How do you grip a protein surface that is both oily and charged? This site on a BLUF domain-containing protein from Sphingomonadaceae mixes leucines, isoleucines and valines with arginines and acidic residues. Our nanobody has to cover the former without stranding the latter away from water. All structures and binding effects here are computer predictions, not measurements.

Target: MKRLLYISTARSILHASELDDLLLKAREANSRVGITGLLIVGGRRFLQVLEGADEAIAATYERIRHDPRHFALVKLHDKEVGSRAFGSWAMGFEQVVDG

Starting nanobody: EVQLQESGGGLVQAGGSLRLSCAASGRTSGIVLNGWFRQAPGKEREFVAEIWRIKGVIYYADSVKGRFTISRDNAKNTVYLQMNSLKPEDTAVYYCAAIAYVGDLNLYWGQGTQVTVSS

Backbone model:
């Protein structure tokens, strides 16, 4: 099982309805291929962790890497793991704000 | 901004222990992830351990599992790395890191602390 952690920069700030739609689609896609994870949004930056089978993670990362909605994608690490840390969610979500 | 300061490095014999500390100051309420990395001479910086704010999720590099423990004291804004059963190959400059929201999510680094393990 593989765990992928990366940070990226959105090309535009997503509004609440756009974030809701993105999360709905990500949760459907992730459930279909057995991926779980967490997305943290702060300003224009995304921090994302994904957990799943090696082939599912590889395919999902290729799709994400070519998604025009973000750029300056940096993989922080990509590791084999024994178990999931975020297995309760197809995609957990947190938006970080001041105050 | 966030400032990180490591301490607790030094010289220790193989099999010994050290505890590193990483004190965070500045705009620390936005920290979402803390980590430790290390860099030996002539090598690239490598991941050692990380701890997430959400659920307290922790990950270790395979080379340190079972020997190193990362922990966090939120009241002191300090992250620790307890290093036990030290080996000469653990010799490196150890850096703490944080990903924190300060206007945007940003990556912050400390200055590093030297750990030297003698045989």
């Amino acid at each position: 099982m593989k765990r992928l952690l990366y940070i990226s920069t959105a090309r535009s700030i997503l509004h609440a309805s756009e974030l809701d739609d993105l999360l709905l689609k990500a949760r459907e896609a992730n459930s279909r291929v057995g991926i779980t994870g967490l997305l943290i949004v702060g300003g224009r930056r995304f921090l994302q962790v994904l957990e799943g089978a090696d082939e599912a993670i590889a395919a999902t990362y290729e799709r994400i890497r070519h998604d025009p909605r973000h750029f300056a994608l940096v993989k922080l690490h990509d590791k084999e793991v024994g178990s999931r840390a975020f297995g309760s969610w197809a995609m957990g979500f947190e938006q970080v704000v001041d105050g | 901004e966030v400032q990180l300061q490591e301490s607790g490095g030094g010289l220790v014999q193989a099999g010994g222990s050290l505890r590193l500390s990483c004190a965070a100051s500045g705009r620390t309420s936005g920290i979402v992830l803390n980590g430790w990395f290390r860099q030996a001479p002539g090598k690239e910086r490598e991941f050692v351990a990380e701890i997430w704010r959400i659920k307290g999720v922790i990950y270790y590099a395979d080379s340190v599992k079972g020997r190193f423990t990362i922990s966090r004291d939120n009241a002191k804004n300090t992250v620790y790395l307890q290093m036990n059963s030290l080996k000469p190959e653990d010799t490196a400059v150890y850096y703490c890191a944080a990903i924190a929201y300060v206007g945007d999510l940003n990556l912050y680094w400390g200055q590093g602390t030297q750990v030297t393990v003698s045989s």

Numbering runs sequentially along each chain, rather than by an antibody scheme. Each mutant alters the template, our best binder so far.

## Mutant 1: V57K and Y59Q

Problem: In the binder's CDR2 loop, V57 touches target F86, while Y59 meets target A85 and hydrogen-bonds to R3 and E51. How do V57K and Y59Q affect the favourability of binding?

Solution: It is predicted to be about the same, so the template stays. Q59 keeps only target R3, while K57 reaches F86, W89 and the A85 backbone. Gains may offset losses.

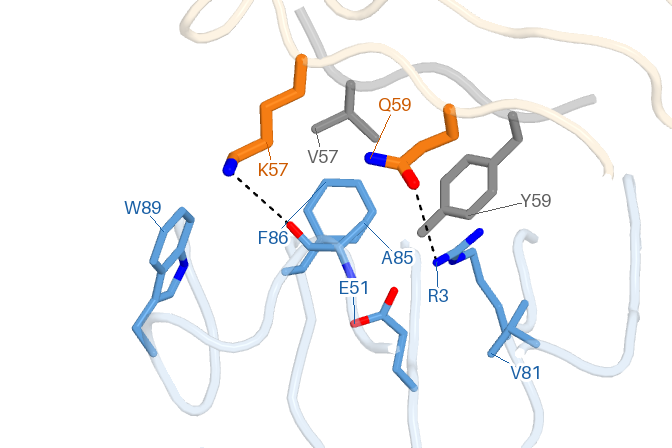
Y59Q and V57K near target R3, A85 and F86, with old side chains gray, new ones orange and target residues blue. Dashes in these pictures mark polar contacts in a single prediction; the discussion ignores those that don't recur across predictions.

## Mutant 2: Y101M and D104S

Problem: In CDR3, Y101 lies against target G42, G43 and V96 to D98; D104 contacts target R45 and the R44 backbone. Would Y101M with D104S bind better or worse?

Solution: Better, by prediction, and both mutations join the template. Flexible M101 retains most of tyrosine's partners. Little S104 hydrogen-bonds to the target backbone at G42 and R44, perhaps fitting that turn more closely.

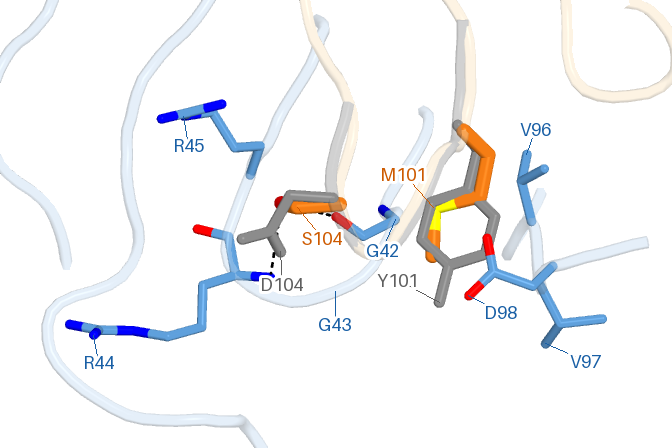
Y101M and D104S near target G42, R44 and V96.

## Mutant 3: L33W

Problem: L33, in CDR1, only grazes target L5 and L47. What would you anticipate from L33W?

Solution: A predicted improvement, which we keep. W33 settles against target L5 and L76, its broad ring probably covering oily surface that leucine could hardly reach.

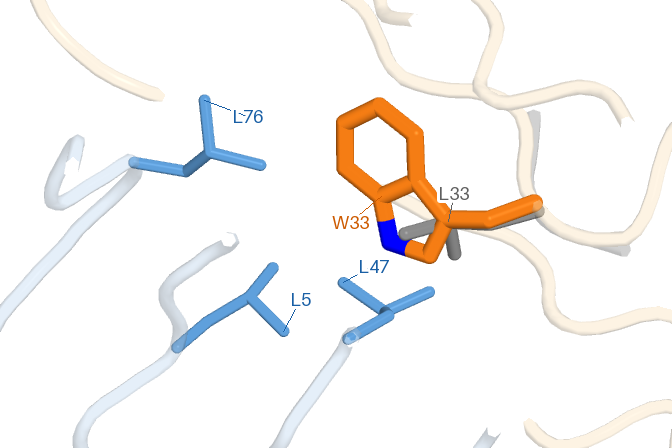
L33W beside target L5, L47 and L76.

## Mutant 4: I54P and L107F

Problem: I54 in CDR2 touches target L38, and L107 in CDR3 touches target L76. How does I54P with L107F stack up against the template?

Solution: Far behind in predicted binding. Both keep their partners, but binder W33 loses target L76 and binder R53 loses its salt bridge to E94. Proline may distort the loop, or phenylalanine may crowd W33.

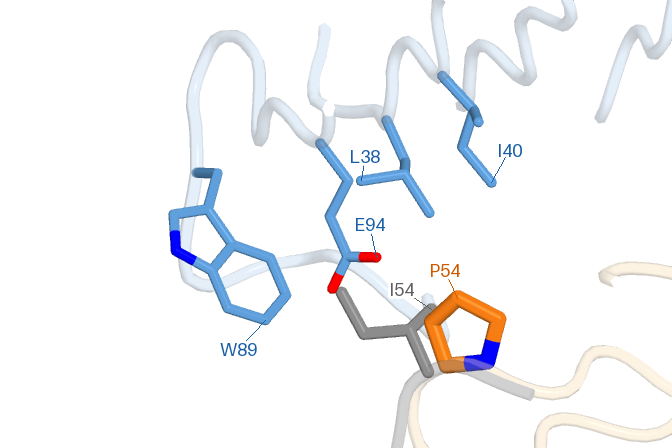
I54P near target L38 and E94.

## Mutant 5: K55G and I99V

Problem: K55 in CDR2 rests on target W89, and I99 in CDR3 on target L47. What do K55G and I99V do to recognition?

Solution: Predicted recognition improves greatly, and both are carried forward. G55 has no lasting contact, and V99 keeps target L47, which binder W33 now reaches too. Binder framework residues D62 and K65 gain hydrogen bonds to target G82 and S83, while other contacts go, including the salt bridge from binder R27 to D98. Smaller side chains may let the nanobody seat differently.

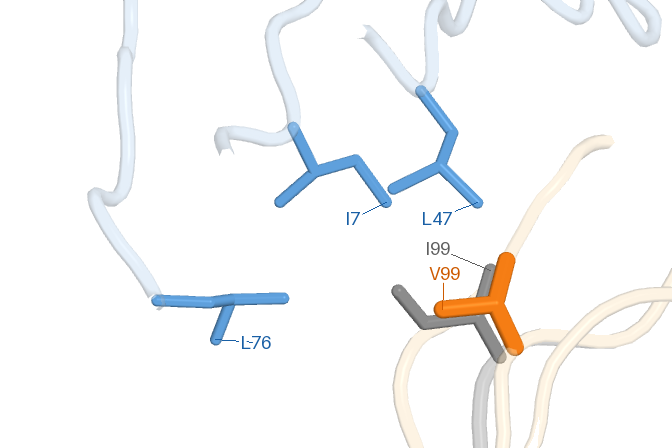
I99V beside target I7, L47 and L76.

## Mutant 6: V32L and Y59F

Problem: V32 in CDR1 touches target I40 and V96. Y59 now lies against target R3 and A85 and hydrogen-bonds to the S83 backbone. How do V32L and Y59F affect the favourability of binding?

Solution: It drops sharply in the model. L32 loses target I40, and F59 reaches F86 but lacks the hydroxyl for S83. Binder E50 also loses its salt bridge to target R3. Either mutation could be responsible.

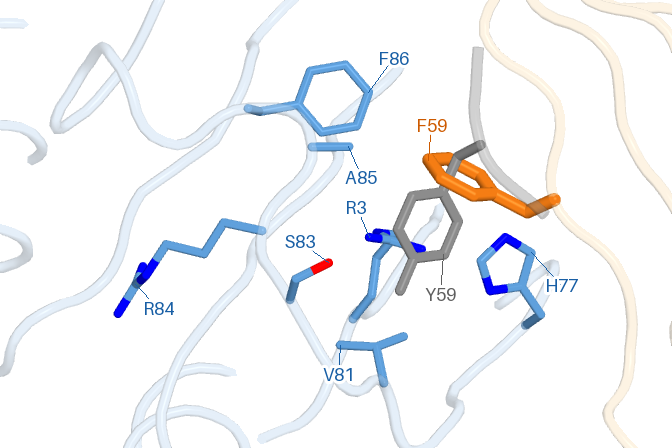
Y59F near target R3, S83 and F86.

## Mutant 7: W52Y and R53Y

Problem: In CDR2, W52 covers target L5, L38, I40, L47, V49 and F86, while R53 pairs with target E94. Would W52Y with R53Y bind better or worse?

Solution: Much worse, the prediction says. Y52 gives up target L38, I40 and L47, and Y53 finds no stable partner. Less oily coverage and a missing charge pair probably both matter.

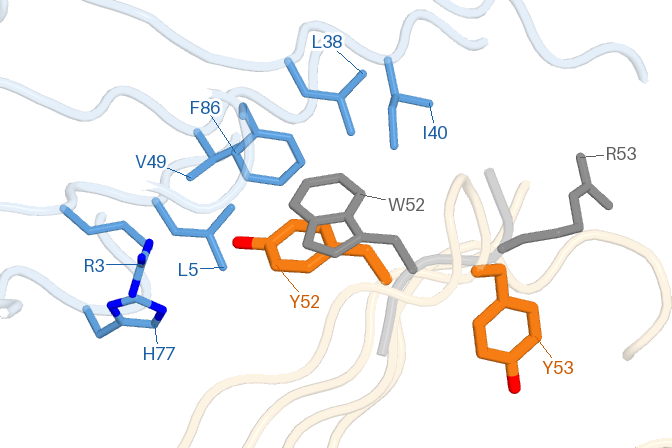
W52Y and R53Y near target L5, L38 and I40.

## Mutant 8: Y59F and L107F

Problem: Y59 bonds to the target's S83 backbone, and L107 now just brushes target L76. What would you anticipate from Y59F with L107F?

Solution: A steep predicted decline. F59 again loses the bond. F107 meets target L76, but binder W33 and F37 both lose it, suggesting that the new ring displaces useful neighbours.

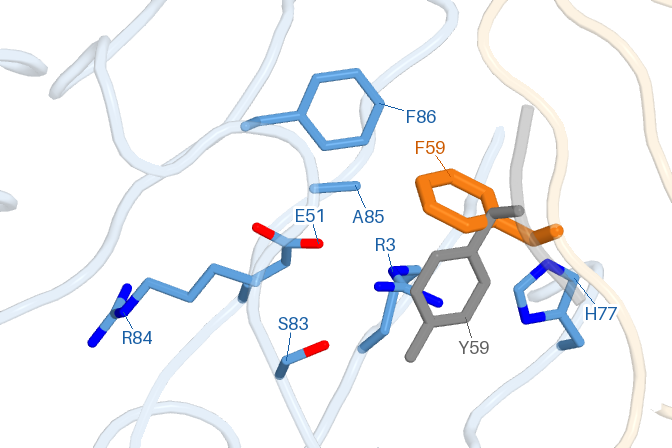
Y59F near target R3, A85 and F86.

## Mutant 9: Y59D

Problem: The ring of Y59 lies against positively charged target R3. How does Y59D stack up against the template?

Solution: Behind it, as modelled. D59 forms salt bridges with target R3 and K79, but A85 and S83 are released and binder E50 loses R3. The new charge pairs apparently fail to repay those losses.

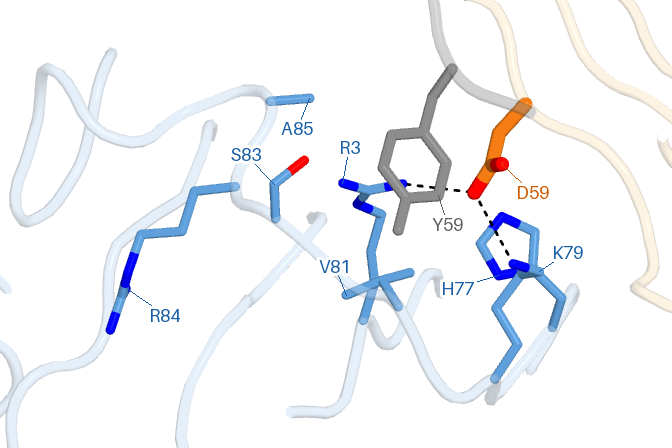
Y59D near target R3 and K79.

## Mutant 10: Y59F and S104L

Problem: Y59 and S104 both hydrogen-bond to target backbone, at S83 and at G42 and R44 respectively. What do Y59F and S104L do to recognition?

Solution: Predicted recognition suffers badly. F59 adds target F86 and L104 leans on R45, but neither side chain can hydrogen-bond. Oily contact seems a poor substitute here.

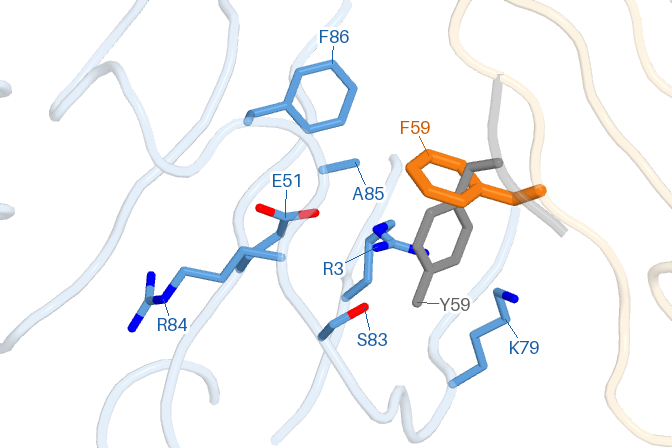
Y59F near target R3, S83 and A85.

## Mutant 11: E50S and I54F

Problem: In CDR2, E50 pairs with target R3 and I54 touches target L38. How do E50S and I54F affect the favourability of binding?

Solution: Its predicted value plunges. The model cannot place this binder reliably, so blaming lost charge or added bulk is guesswork.

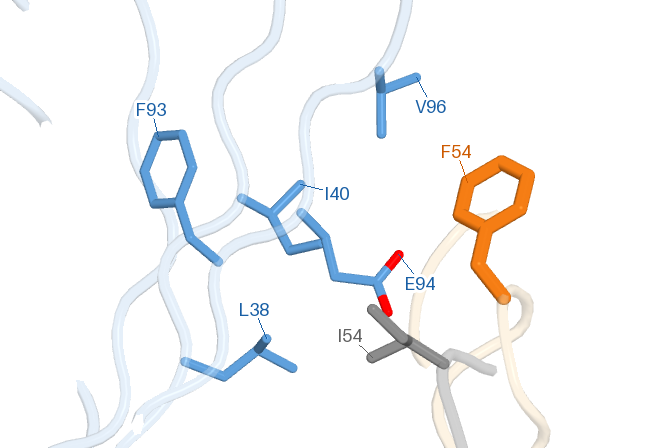
I54F near target L38, I40 and F93.

## Mutant 12: Y59Q and L105D

Problem: Y59 contacts target R3, S83 and A85. L105 in CDR3 nestles among target I40, V41, G42, R45 and F46, its backbone bonding to G42 and R45. Would Y59Q with L105D bind better or worse?

Solution: Far worse, by prediction, and the binder shifts. Q59 keeps only target R3, while D105 scarcely meets R45. A charge in leucine's oily niche is the likelier culprit.

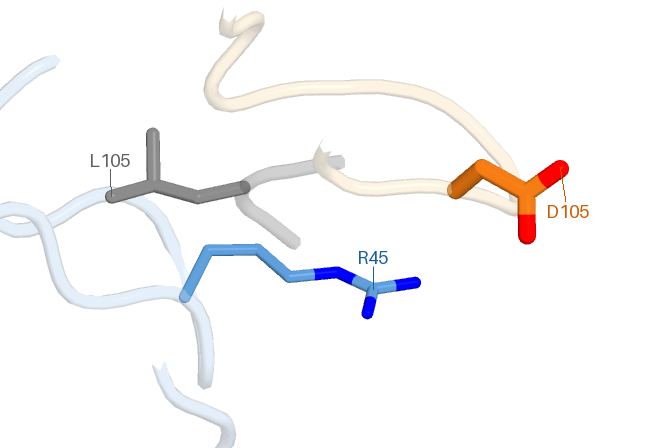
L105D beside target R45, with the old binder overlaid on the new pose.

## Mutant 13: Y59I and L105D

Problem: Again Y59 sits by target R3 and A85, and L105 by target I40 and F46. What would you anticipate from Y59I with L105D?

Solution: A large predicted decline, with another shift. I59 touches target R3, A85 and F86, but D105 loses nearly everything, adding to the suspicion against aspartate.

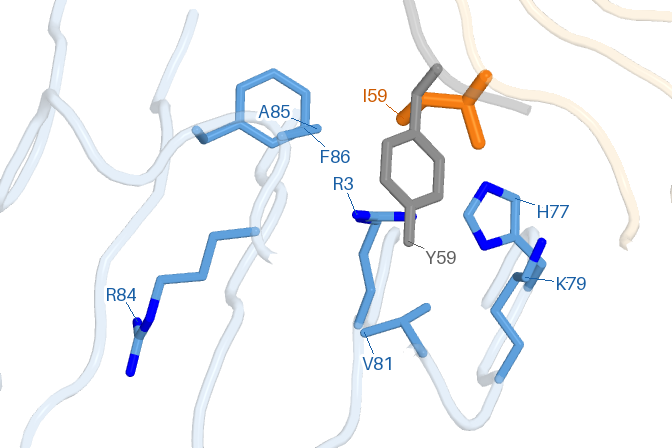
Y59I near target R3, A85 and F86.

## Mutant 14: R53G and G103S

Problem: R53 pairs with target E94, and the backbone of G103 in CDR3 bonds to target D98. How does R53G with G103S stack up?

Solution: Far behind the template in the model. S103 preserves its bond, while G53 has no lasting partner. The missing salt bridge is a plausible cause, though serine could also strain CDR3.

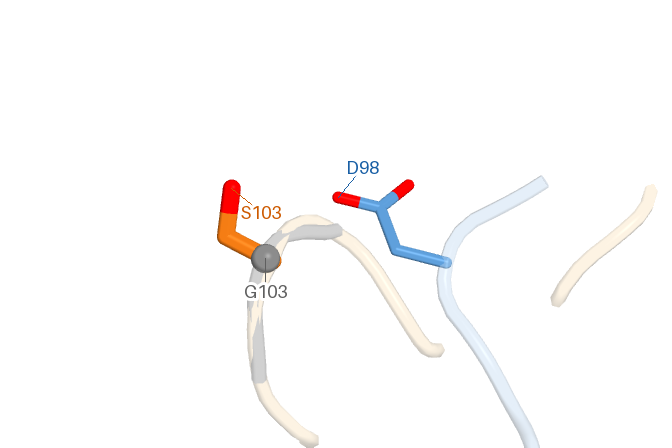
G103S beside target D98.

## Mutant 15: Y59I and G103D

Problem: Y59 bonds to target S83, and G103 to target D98. What do Y59I and G103D do to recognition?

Solution: Recognition is predicted to suffer. I59 trades target S83 for F86. D103 keeps its backbone bond but puts a negative charge beside target D98, which probably repels it.

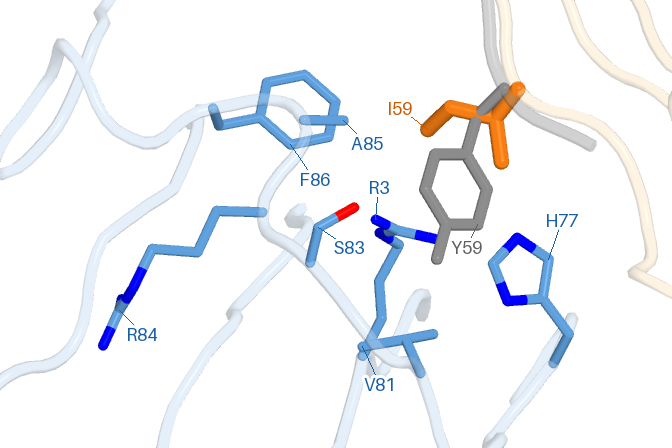
Y59I near target R3, S83 and F86.

## Mutant 16: W52V and S104W

Problem: W52 spans the target's oily patch around L38 and L47, while S104 bonds to target G42 and R44. How do W52V and S104W affect the favourability of binding?

Solution: It falls steeply in the prediction, with no trustworthy placement of the binder. Valine may leave a hollow and tryptophan may not fit, but there are no contacts to confirm either.

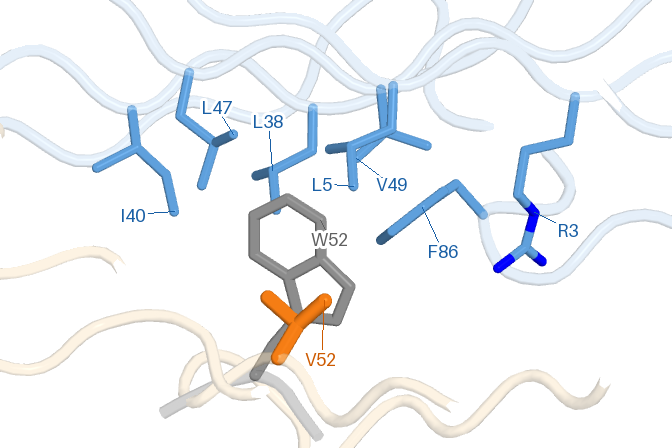
W52V near target L5, L38 and L47.

## Mutant 17: L105D

Problem: L105 fills the niche between target I40 and F46, beside R45. Would L105D alone bind better or worse?

Solution: Much worse, as modelled. The binder shifts, the backbone bonds vanish and D105 only skims target R45. This mutation suffices for a large loss, probably because burying a carboxylate costs more than the nearby arginine repays.

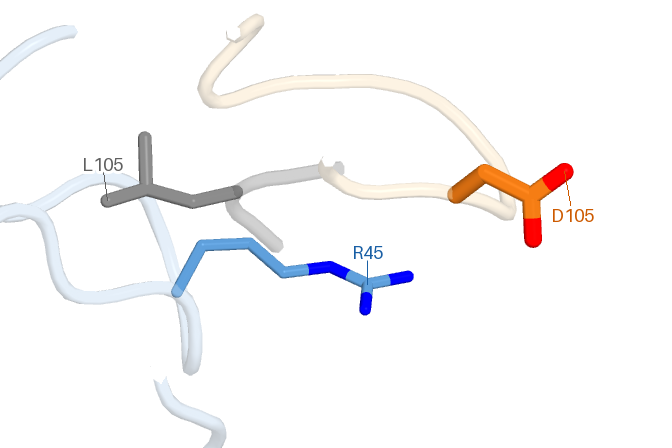
L105D and target R45, with the old binder superimposed on the new pose.

## Mutant 18: V57G

Problem: V57 rests against target F86. What would you anticipate from V57G?

Solution: A predicted decline. G57 holds nothing steadily, and binder E50 and R53 lose their salt bridges. Valine may both cover target F86 and steady CDR2.

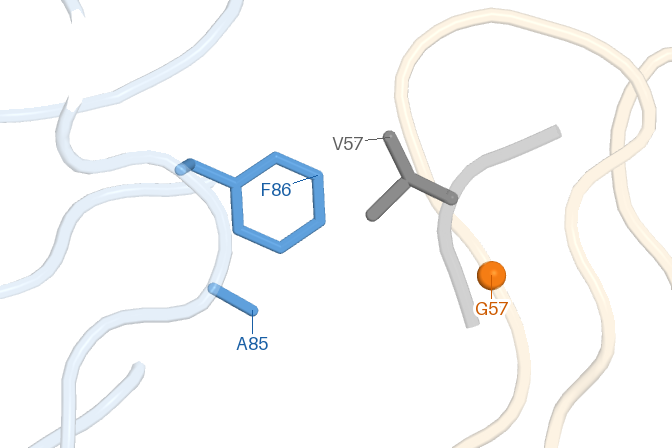
V57G beside target A85 and F86.

## Mutant 19: Y59W and L105F

Problem: Y59 lies along target R3 and A85, and L105 among target I40, G42 and F46. How does Y59W with L105F stack up against the template?

Solution: Far behind in predicted binding, with no dependable structure. Either larger ring might overfill its space, but we cannot tell which.

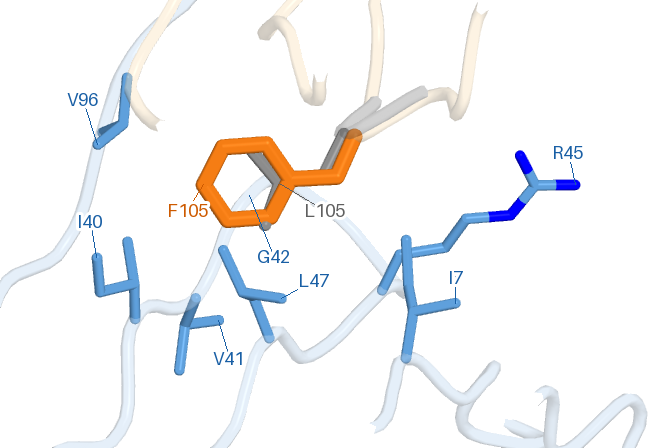
L105F near target I40, G42 and R45.

## What this target wants

The best design is mutant 5, carrying L33W, K55G, I99V, Y101M and D104S. It is predicted to bind far better than the start, with a confidently modelled interface.

Final nanobody: EVQLQESGGGLVQAGGSLRLSCAASGRTSGIVWNGWFRQAPGKEREFVAEIWRIGGVIYYADSVKGRFTISRDNAKNTVYLQMNSLKPEDTAVYYCAAVAMVGSLNLYWGQGTQVTVSS

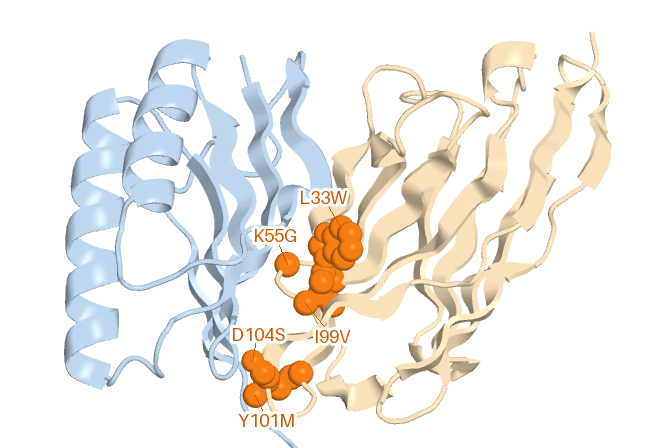
The final complex, with target pale blue, binder pale orange and changed side chains as orange spheres.

The predictions favor broad aromatic rings over the target's oily strands: binder W33 on L5, L47 and L76, and binder W52 on the patch around L38 and I40. Binder L105 supplies a hydrophobic anchor with backbone hydrogen bonds, and V57 covers target F86.

Around that core, they favor binder E50 and R53 opposite target R3 and E94, and Y59, whose ring meets R3 while it bonds to S83. Small G55, V99 and S104 and flexible M101 suit the model too, though they arrived in pairs and cannot be credited individually.

The clearest things to avoid are aspartate at binder positions 105 and 59, and glycine at 57. Paired mutations also caution against shrinking W52, replacing R53, adding bulk at 104 or 107, and placing an acid beside target D98. A new contact is worth little in these predictions if it displaces an established one.